User: The target is small ribosomal subunit protein bS6 from an Omnitrophica bacterium: MKKYEAMFIVKPDMGKDELKKTEDSIGETITKNKGKVEKCEQWGRRRLAYPIKRYMDGEYYLYEFEIEPGSISSITSSYKLNENILRVLVIAREG

The starting nanobody, numbered sequentially, is: QVQLVESGGGLVQAGGSLRLSCAASGNLRYVLGVGWYRQTPGSQRELVATILSDGNSFAGNTNYVDSVKGRFTISGDNAKNTVYLQMSSLKPEDTAVYYCNLAKLDLRGPPPLQYWGQGTQVTVSS

Structure prediction before any mutation:
Amino acid sequence: MKKYEAMFIVKPDMGKDELKKTEDSIGETITKNKGKVEKCEQWGRRRLAYPIKRYMDGEYYLYEFEIEPGSISSITSSYKLNENILRVLVIAREG
Amino acid sequence: QVQLVESGGGLVQAGGSLRLSCAASGNLRYVLGVGWYRQTPGSQRELVATILSDGNSFAGNTNYVDSVKGRFTISGDNAKNTVYLQMSSLKPEDTAVYYCNLAKLDLRGPPPLQYWGQGTQVTVSS
Repeated sequence: MKKYEAMFIVKPDMGKDELKKTEDSIGETITKNKGKVEKCEQWGRRRLAYPIKRYMDGEYYLYEFEIEPGSISSITSSYKLNENILRVLVIAREG
Repeated sequence: QVQLVESGGGLVQAGGSLRLSCAASGNLRYVLGVGWYRQTPGSQRELVATILSDGNSFAGNTNYVDSVKGRFTISGDNAKNTVYLQMSSLKPEDTAVYYCNLAKLDLRGPPPLQYWGQGTQVTVSS
């Protein structure tokens, strides 16, 4: 088990129900791979530094979690299949 | 804490090629991507090409403004922390100062941090 941070940028303008499903999917993907979410922090809507799929804005979420390093490729592949997740950056935490 | 140094500019005849380099140093954790911009006197900087980071490398998605598609290619060399802009089939209208921009996530606050180089001149003569 190692500690990770991930920044998720999701589509702006989703309805509350669709946004909740997206948030639940992020956490469930981690727990299905035997990870543990330690923190989720919503940063709100922000301009993107560069456009992604024609979106100029995105909703930013910071997750802190623990997972086996071998599972990172699995969760990353799962997130790429989710249309509502524009980008994910996963970074190993250091002390 | 990030420094960017552009190089590779110069004078070239129309139809020629140049390769610009953007060497990055300093704290490169959480890089979101690199963009090349260009600017002529009296105008605002124009985004020309971008390469996104996949968290560890400059191997993510690329994007280009229409006027350079098929002629310019952005790429990265992660061993050297360097992003390149390969410019081919250069036209006089490509004459500008070219700037490298690096965006990174700021875990202390929501807006991304952006860093700029000092620019490198590209002049394309007839």

Expert: All structures and binding outcomes here are predicted, not measured.

User: Can p.Val31Ile in the binder's CDR1 be regarded as beneficial?

Expert: No, it is predicted to be inconsequential. Either side chain only grazes target Arg87 and Leu89, and the parent sequence keeps valine.

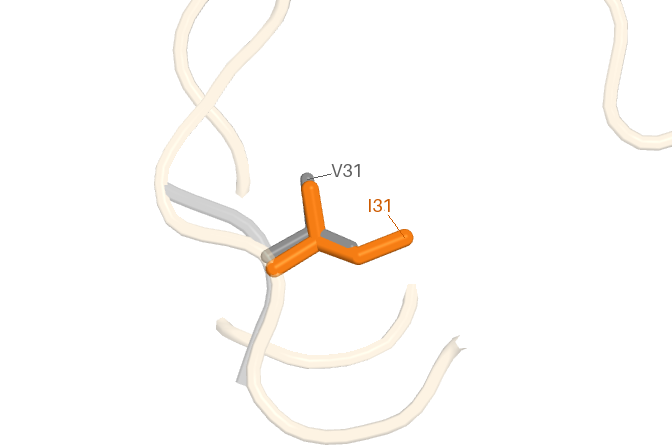
The p.Val31Ile site, old side chain gray and new orange, with no target residue (otherwise blue) near enough to draw. Each close-up shows one of several predicted models, with close polar atoms joined by dashes; the text follows the consensus of the predictions, so the two can differ.

User: Does p.Gln114His in CDR3 compromise recognition?

Expert: No, predicted recognition improves. Glutamine has no steady partner, whereas the histidine ring rests on target Ala49, probably covering its small nonpolar surface. His114 joins the parent sequence.

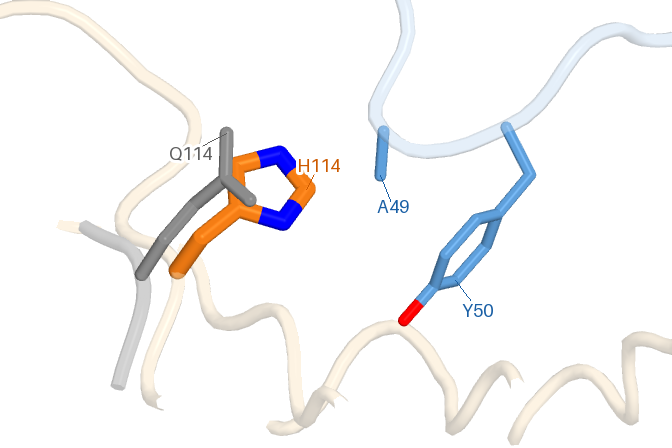
The p.Gln114His site with target Ala49 and Tyr50.

User: Does p.Gly35Thr + p.Asp106Ser + p.Leu107Pro strengthen or weaken the complex?

Expert: It weakens the modelled complex and is dropped. Binder Ser106 gains a backbone hydrogen bond to target Arg46, but binder positions 35 and 101 lose their hydrogen bonds to target Tyr50, and His114 leaves target Ala49. Those losses may outweigh new packing elsewhere.

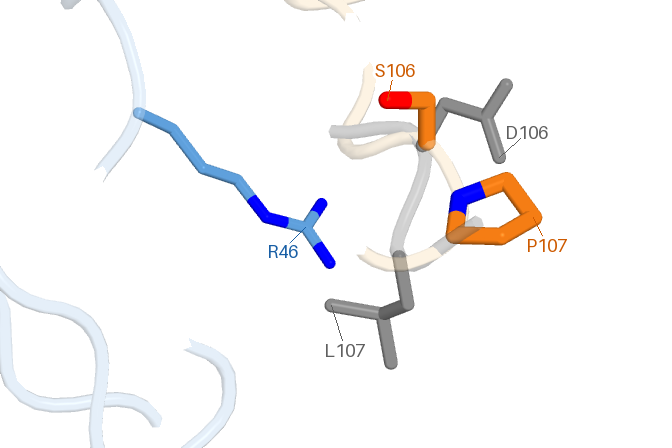
The p.Leu107Pro and p.Asp106Ser sites with target Arg46, the old binder overlaid on the new pose.

User: What consequence does p.Pro110Lys in CDR3 have?

Expert: Predicted binding becomes stronger, and the lysine stays. Neither residue holds a steady contact here, but neighbouring binder Gly109 gains a backbone hydrogen bond to target Arg46. Removing proline's constraint may let the loop adjust.

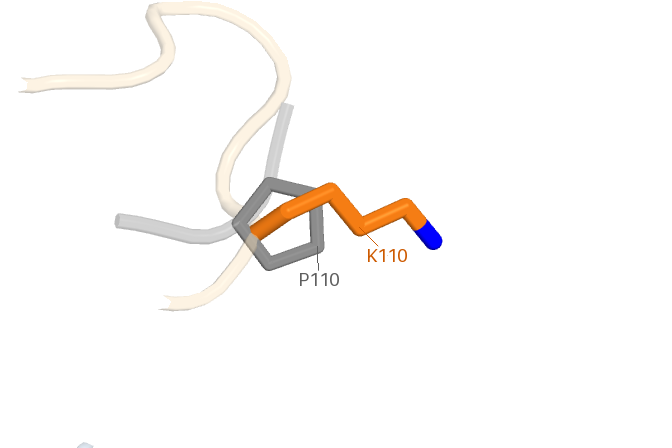
The p.Pro110Lys site, with no target residue near enough to draw.

User: Is the binder worse after p.Gly35Arg + p.Leu107Arg + p.His114Gly?

Expert: Yes, it is predicted to bind far worse. The mutant cannot be placed reliably, so its contacts are unknown. In the parent sequence, Gly35 bonds to target Tyr50 and His114 covers target Ala49; crowding the first and removing the second could both hurt.

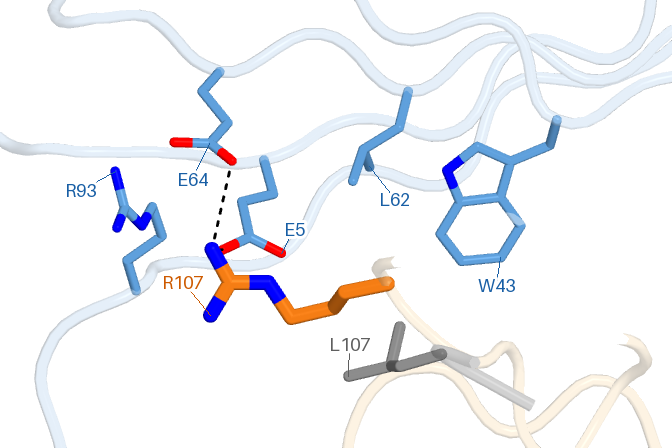
The p.Leu107Arg site with target Glu5, Trp43 and Leu62.

User: Is p.Pro112Ile in CDR3 beneficial for engagement?

Expert: No, it is predicted to be detrimental, so proline stays. Both residues lie against target Ala49. Binder Gly109 loses its bond to target Arg46, while binder Lys110 gains a salt bridge to target Glu41. These mixed changes do not clearly explain the decline.

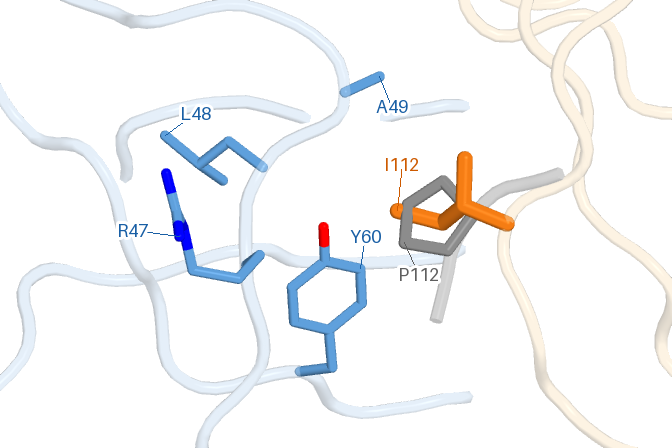
The p.Pro112Ile site with target Arg47, Leu48, Ala49 and Tyr60.

User: Does p.Leu102Pro in CDR3 compromise recognition?

Expert: Yes, predicted recognition is severely compromised, with no dependable binding arrangement. Leucine only brushes target Tyr50, so the cause may be structural: proline lacks a backbone NH and could distort the stretch that presents binder Asn101 and Ala103 to that tyrosine.

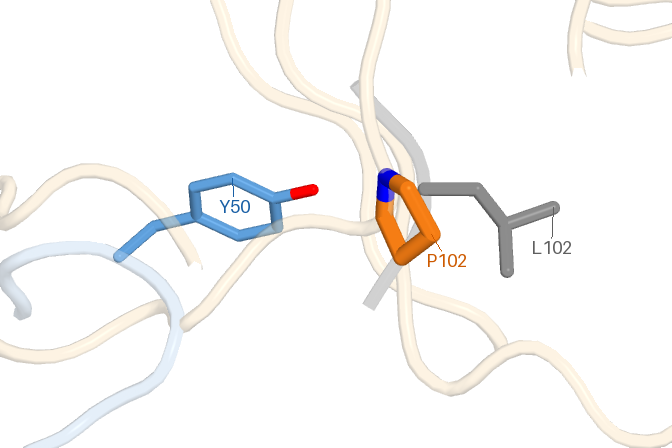
The p.Leu102Pro site with target Tyr50, the mutant overlaid on the earlier pose.

User: Does p.Leu32Tyr + p.Gly35Trp + p.Gly55Trp strengthen or weaken the complex?

Expert: It greatly weakens the predicted complex, leaving its geometry uncertain. In the parent sequence, CDR1 residues Leu32 and Gly35 make backbone hydrogen bonds to target Arg87 and Tyr50, respectively. Three bulky rings may prevent so close an approach, though none can be blamed individually.

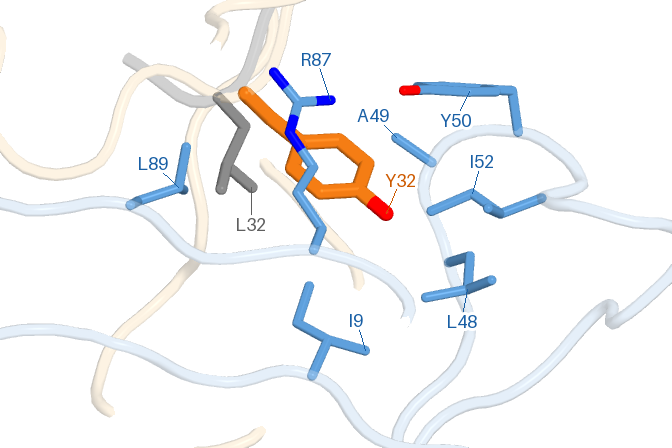
The p.Leu32Tyr site with target Ala49, Tyr50, Arg87 and Leu89.

User: What does p.Tyr30Leu + p.Leu105Asp + p.Gly109Glu do to binding?

Expert: Predicted binding becomes far weaker, and no trustworthy placement emerges. The mutant gives up the Tyr30 side chain, which hydrogen-bonds to target Glu5, and puts a charge where binder Leu105 meets target Met7 and Leu89. Burying aspartate there would probably be costly.

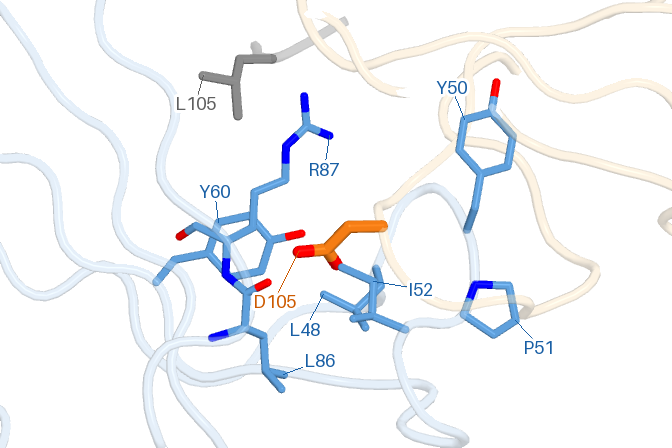
The p.Leu105Asp mutant overlaid on the earlier pose, with target Leu48, Tyr50, Tyr60 and Arg87.

User: Is p.Val31Ile + p.Pro111Ser + p.Pro112Ile worse than the parent sequence?

Expert: No, it is predicted to bind far better, and all three mutations are carried forward. Binder residue 112 shifts from target Ala49 to Tyr60, and binder Leu107 settles against target Trp43 and Leu62. Since p.Val31Ile alone is neutral and p.Pro112Ile alone harmful, replacing both prolines together may be what lets CDR3 reach this hydrophobic surface.

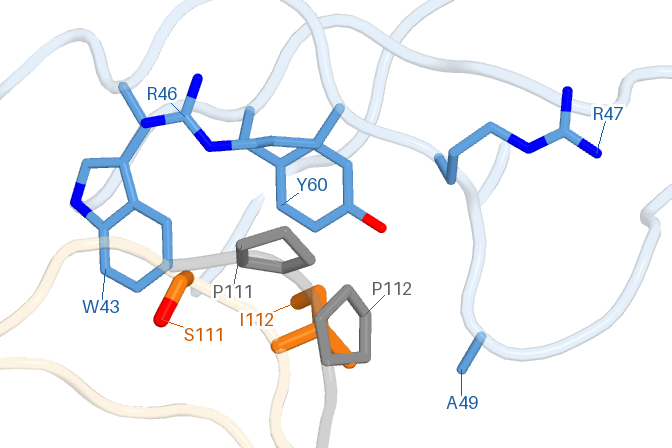
The p.Pro112Ile and p.Pro111Ser sites with target Trp43, Ala49 and Tyr60.

User: Can p.Ile31Val + p.Lys110Pro + p.Ser111Thr be regarded as beneficial?

Expert: No, it is predicted to be detrimental. In the current parent sequence, Lys110 forms a salt bridge with target Glu41, which proline cannot make. Binder Leu32 also loses contact with target Ala49.

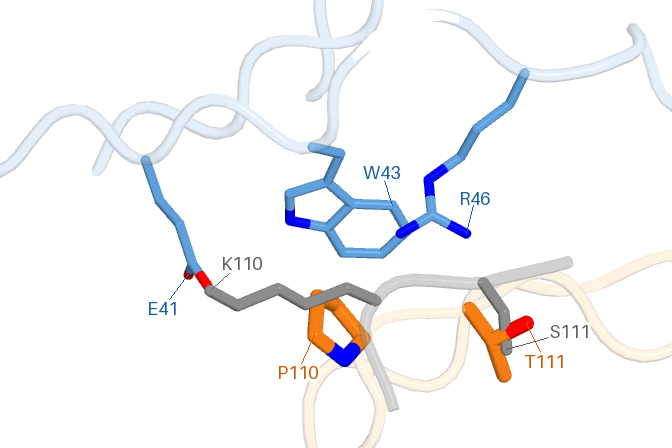
The p.Lys110Pro and p.Ser111Thr sites with target Glu41, Trp43 and Arg46.

User: Does p.Lys110Pro alone compromise recognition?

Expert: Yes, predicted recognition suffers greatly. Proline keeps the contact with target Trp43 and the backbone bond to target Arg46, pointing to the lost pairing with target Glu41 as the likely cause. The contacts do not explain why the preceding triple mutant suffers less.

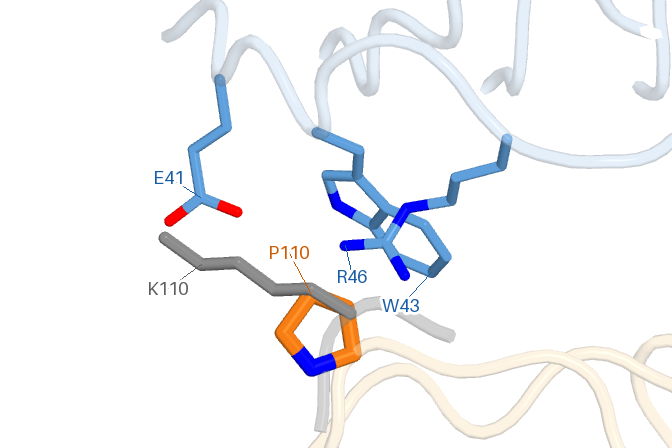
The p.Lys110Pro site with target Glu41, Trp43 and Arg46.

User: Does p.Tyr30His + p.Asp54Val + p.Ala103Phe strengthen or weaken the complex?

Expert: It weakens the modelled complex sharply. Binder His30 still touches target Ile91 but lacks tyrosine's hydrogen bond to target Glu5, and binder Arg29 lets go of target Ala92 and Glu94. Added contact between binder Phe103 and target Ala49 apparently cannot compensate.

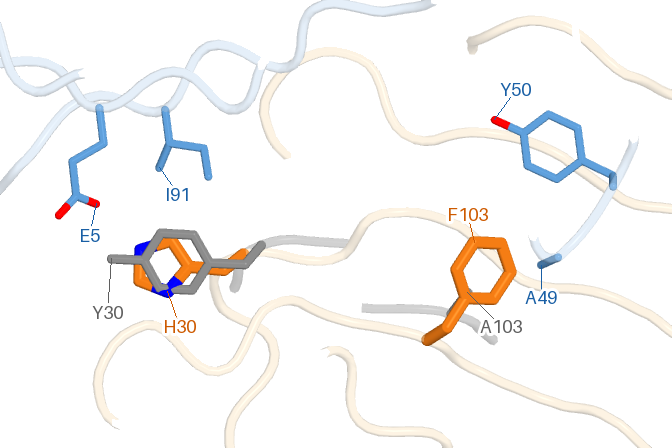
The p.Tyr30His and p.Ala103Phe sites with target Glu5, Ala49, Tyr50 and Ile91.

User: What consequence does p.Leu52Phe + p.Ser57Asn + p.Lys110Arg have?

Expert: Predicted binding becomes stronger, making this the parent sequence. In CDR2, Leu52 leans only on target Arg87, while the broader phenylalanine also reaches target Tyr50 and Ile52. Binder Ala103 gains a backbone bond to that tyrosine, Arg110 preserves the salt bridge, and Asn57 has no steady partner. The ring plausibly helps, but no mutant isolates it.

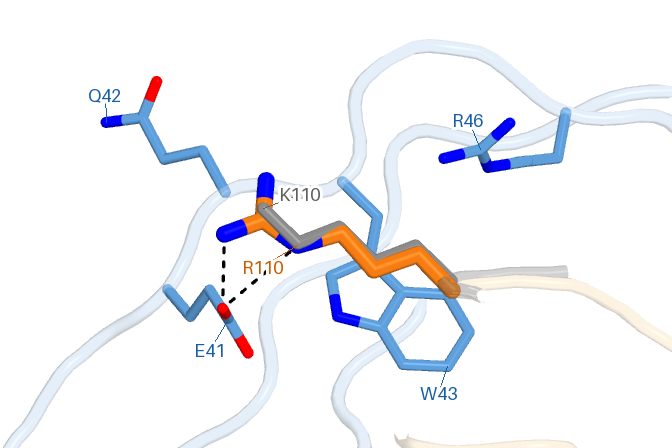
The p.Lys110Arg site with target Glu41, Gln42, Trp43 and Arg46.

User: Is the binder worse after p.Phe52Gln + p.Gly55Tyr + p.Asn101Phe?

Expert: Yes, it is expected to bind far worse. Binder Gln52 no longer reaches target Ile52, and binder Phe101 trades hydrogen bonds to target Tyr50 for packing. Binder Tyr30 also loses target Glu5. New aromatic contacts, including binder Tyr55 against target Ile72, seem a poor substitute.

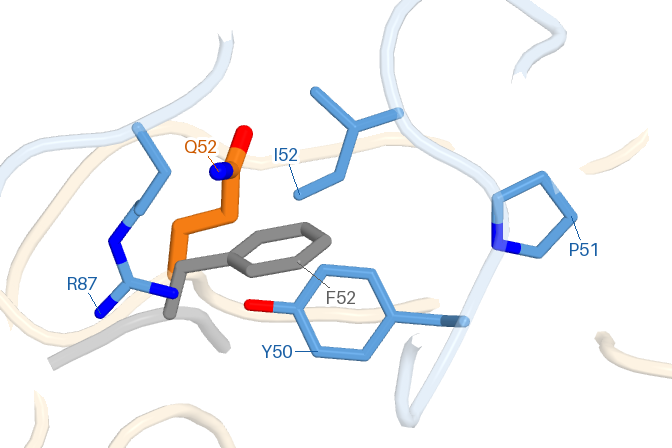
The p.Phe52Gln site with target Tyr50, Pro51, Ile52 and Arg87.

User: Is p.Phe52Ala + p.Gly55Thr + p.His114Gln beneficial for engagement?

Expert: No, it is predicted to be highly detrimental. Binder Ala52 loses target Tyr50 and Ile52, and binder Gln114 merely skims target Ala49. Removing both rings probably leaves this target loop poorly covered.

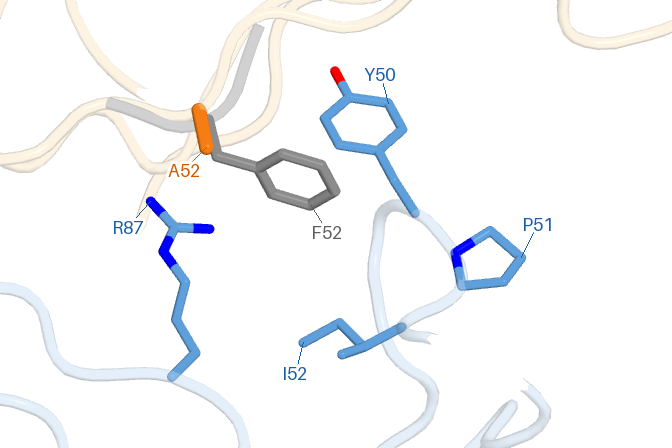
The p.Phe52Ala site with target Tyr50, Pro51, Ile52 and Arg87.

User: Does p.Ser53Asp in CDR2 compromise recognition?

Expert: Yes, predicted recognition is compromised, so serine stays. Aspartate keeps the backbone bond to target Arg87 but forms no salt bridge with it. Contacts elsewhere are both gained and lost, leaving the cause unclear.

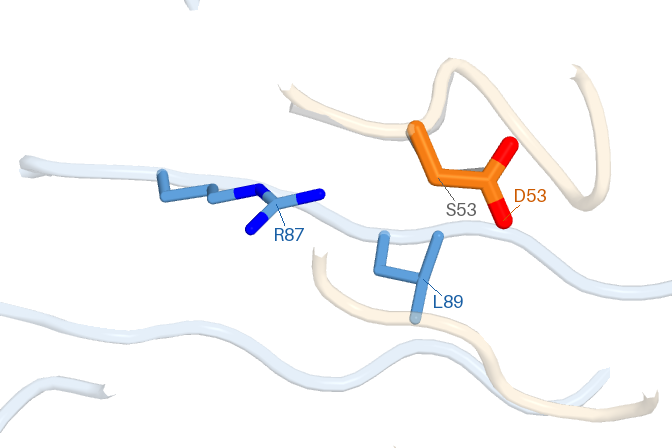
The p.Ser53Asp site with target Arg87 and Leu89.

User: Which design is best overall?

Expert: The one carrying p.Val31Ile + p.Leu52Phe + p.Ser57Asn + p.Pro110Arg + p.Pro111Ser + p.Pro112Ile + p.Gln114His. It is predicted to bind far better than the start, with a confidently modelled interface: QVQLVESGGGLVQAGGSLRLSCAASGNLRYILGVGWYRQTPGSQRELVATIFSDGNNFAGNTNYVDSVKGRFTISGDNAKNTVYLQMSSLKPEDTAVYYCNLAKLDLRGRSILHYWGQGTQVTVSS

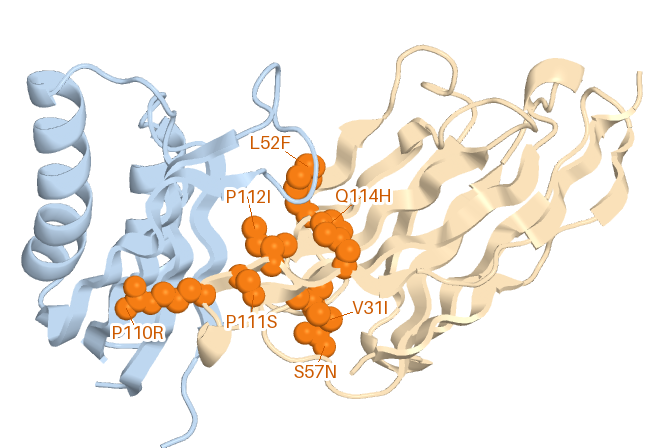
The final complex, target pale blue and binder pale orange, with side chains that differ from the start as orange spheres.

User: What does this target want from a binder?

Expert: The predictions favor surrounding target Tyr50 with hydrogen bonds from binder Gly33, Gly35, Asn101 and Ala103, with rings at binder positions 52 and 114 covering the same loop. They also favor binder Tyr30 against target Glu5 and Ile91, and backbone bonds from binder Leu32 and Ser53 to target Arg87.

In CDR3, they favor hydrophobic side chains at 105, 107 and 112 facing target Met7, Trp43, Leu62 and Tyr60, although Ile112 helps only alongside binder Ser111 and Ile31. In that setting, lysine or arginine at 110 pairs with target Glu41.

They disfavor proline at binder positions 102 and 110 and aspartate at 53. Enlarging binder Gly35 or Gly55, or putting a charge at 105 or 107, also looks risky, though that evidence comes only from combined mutations.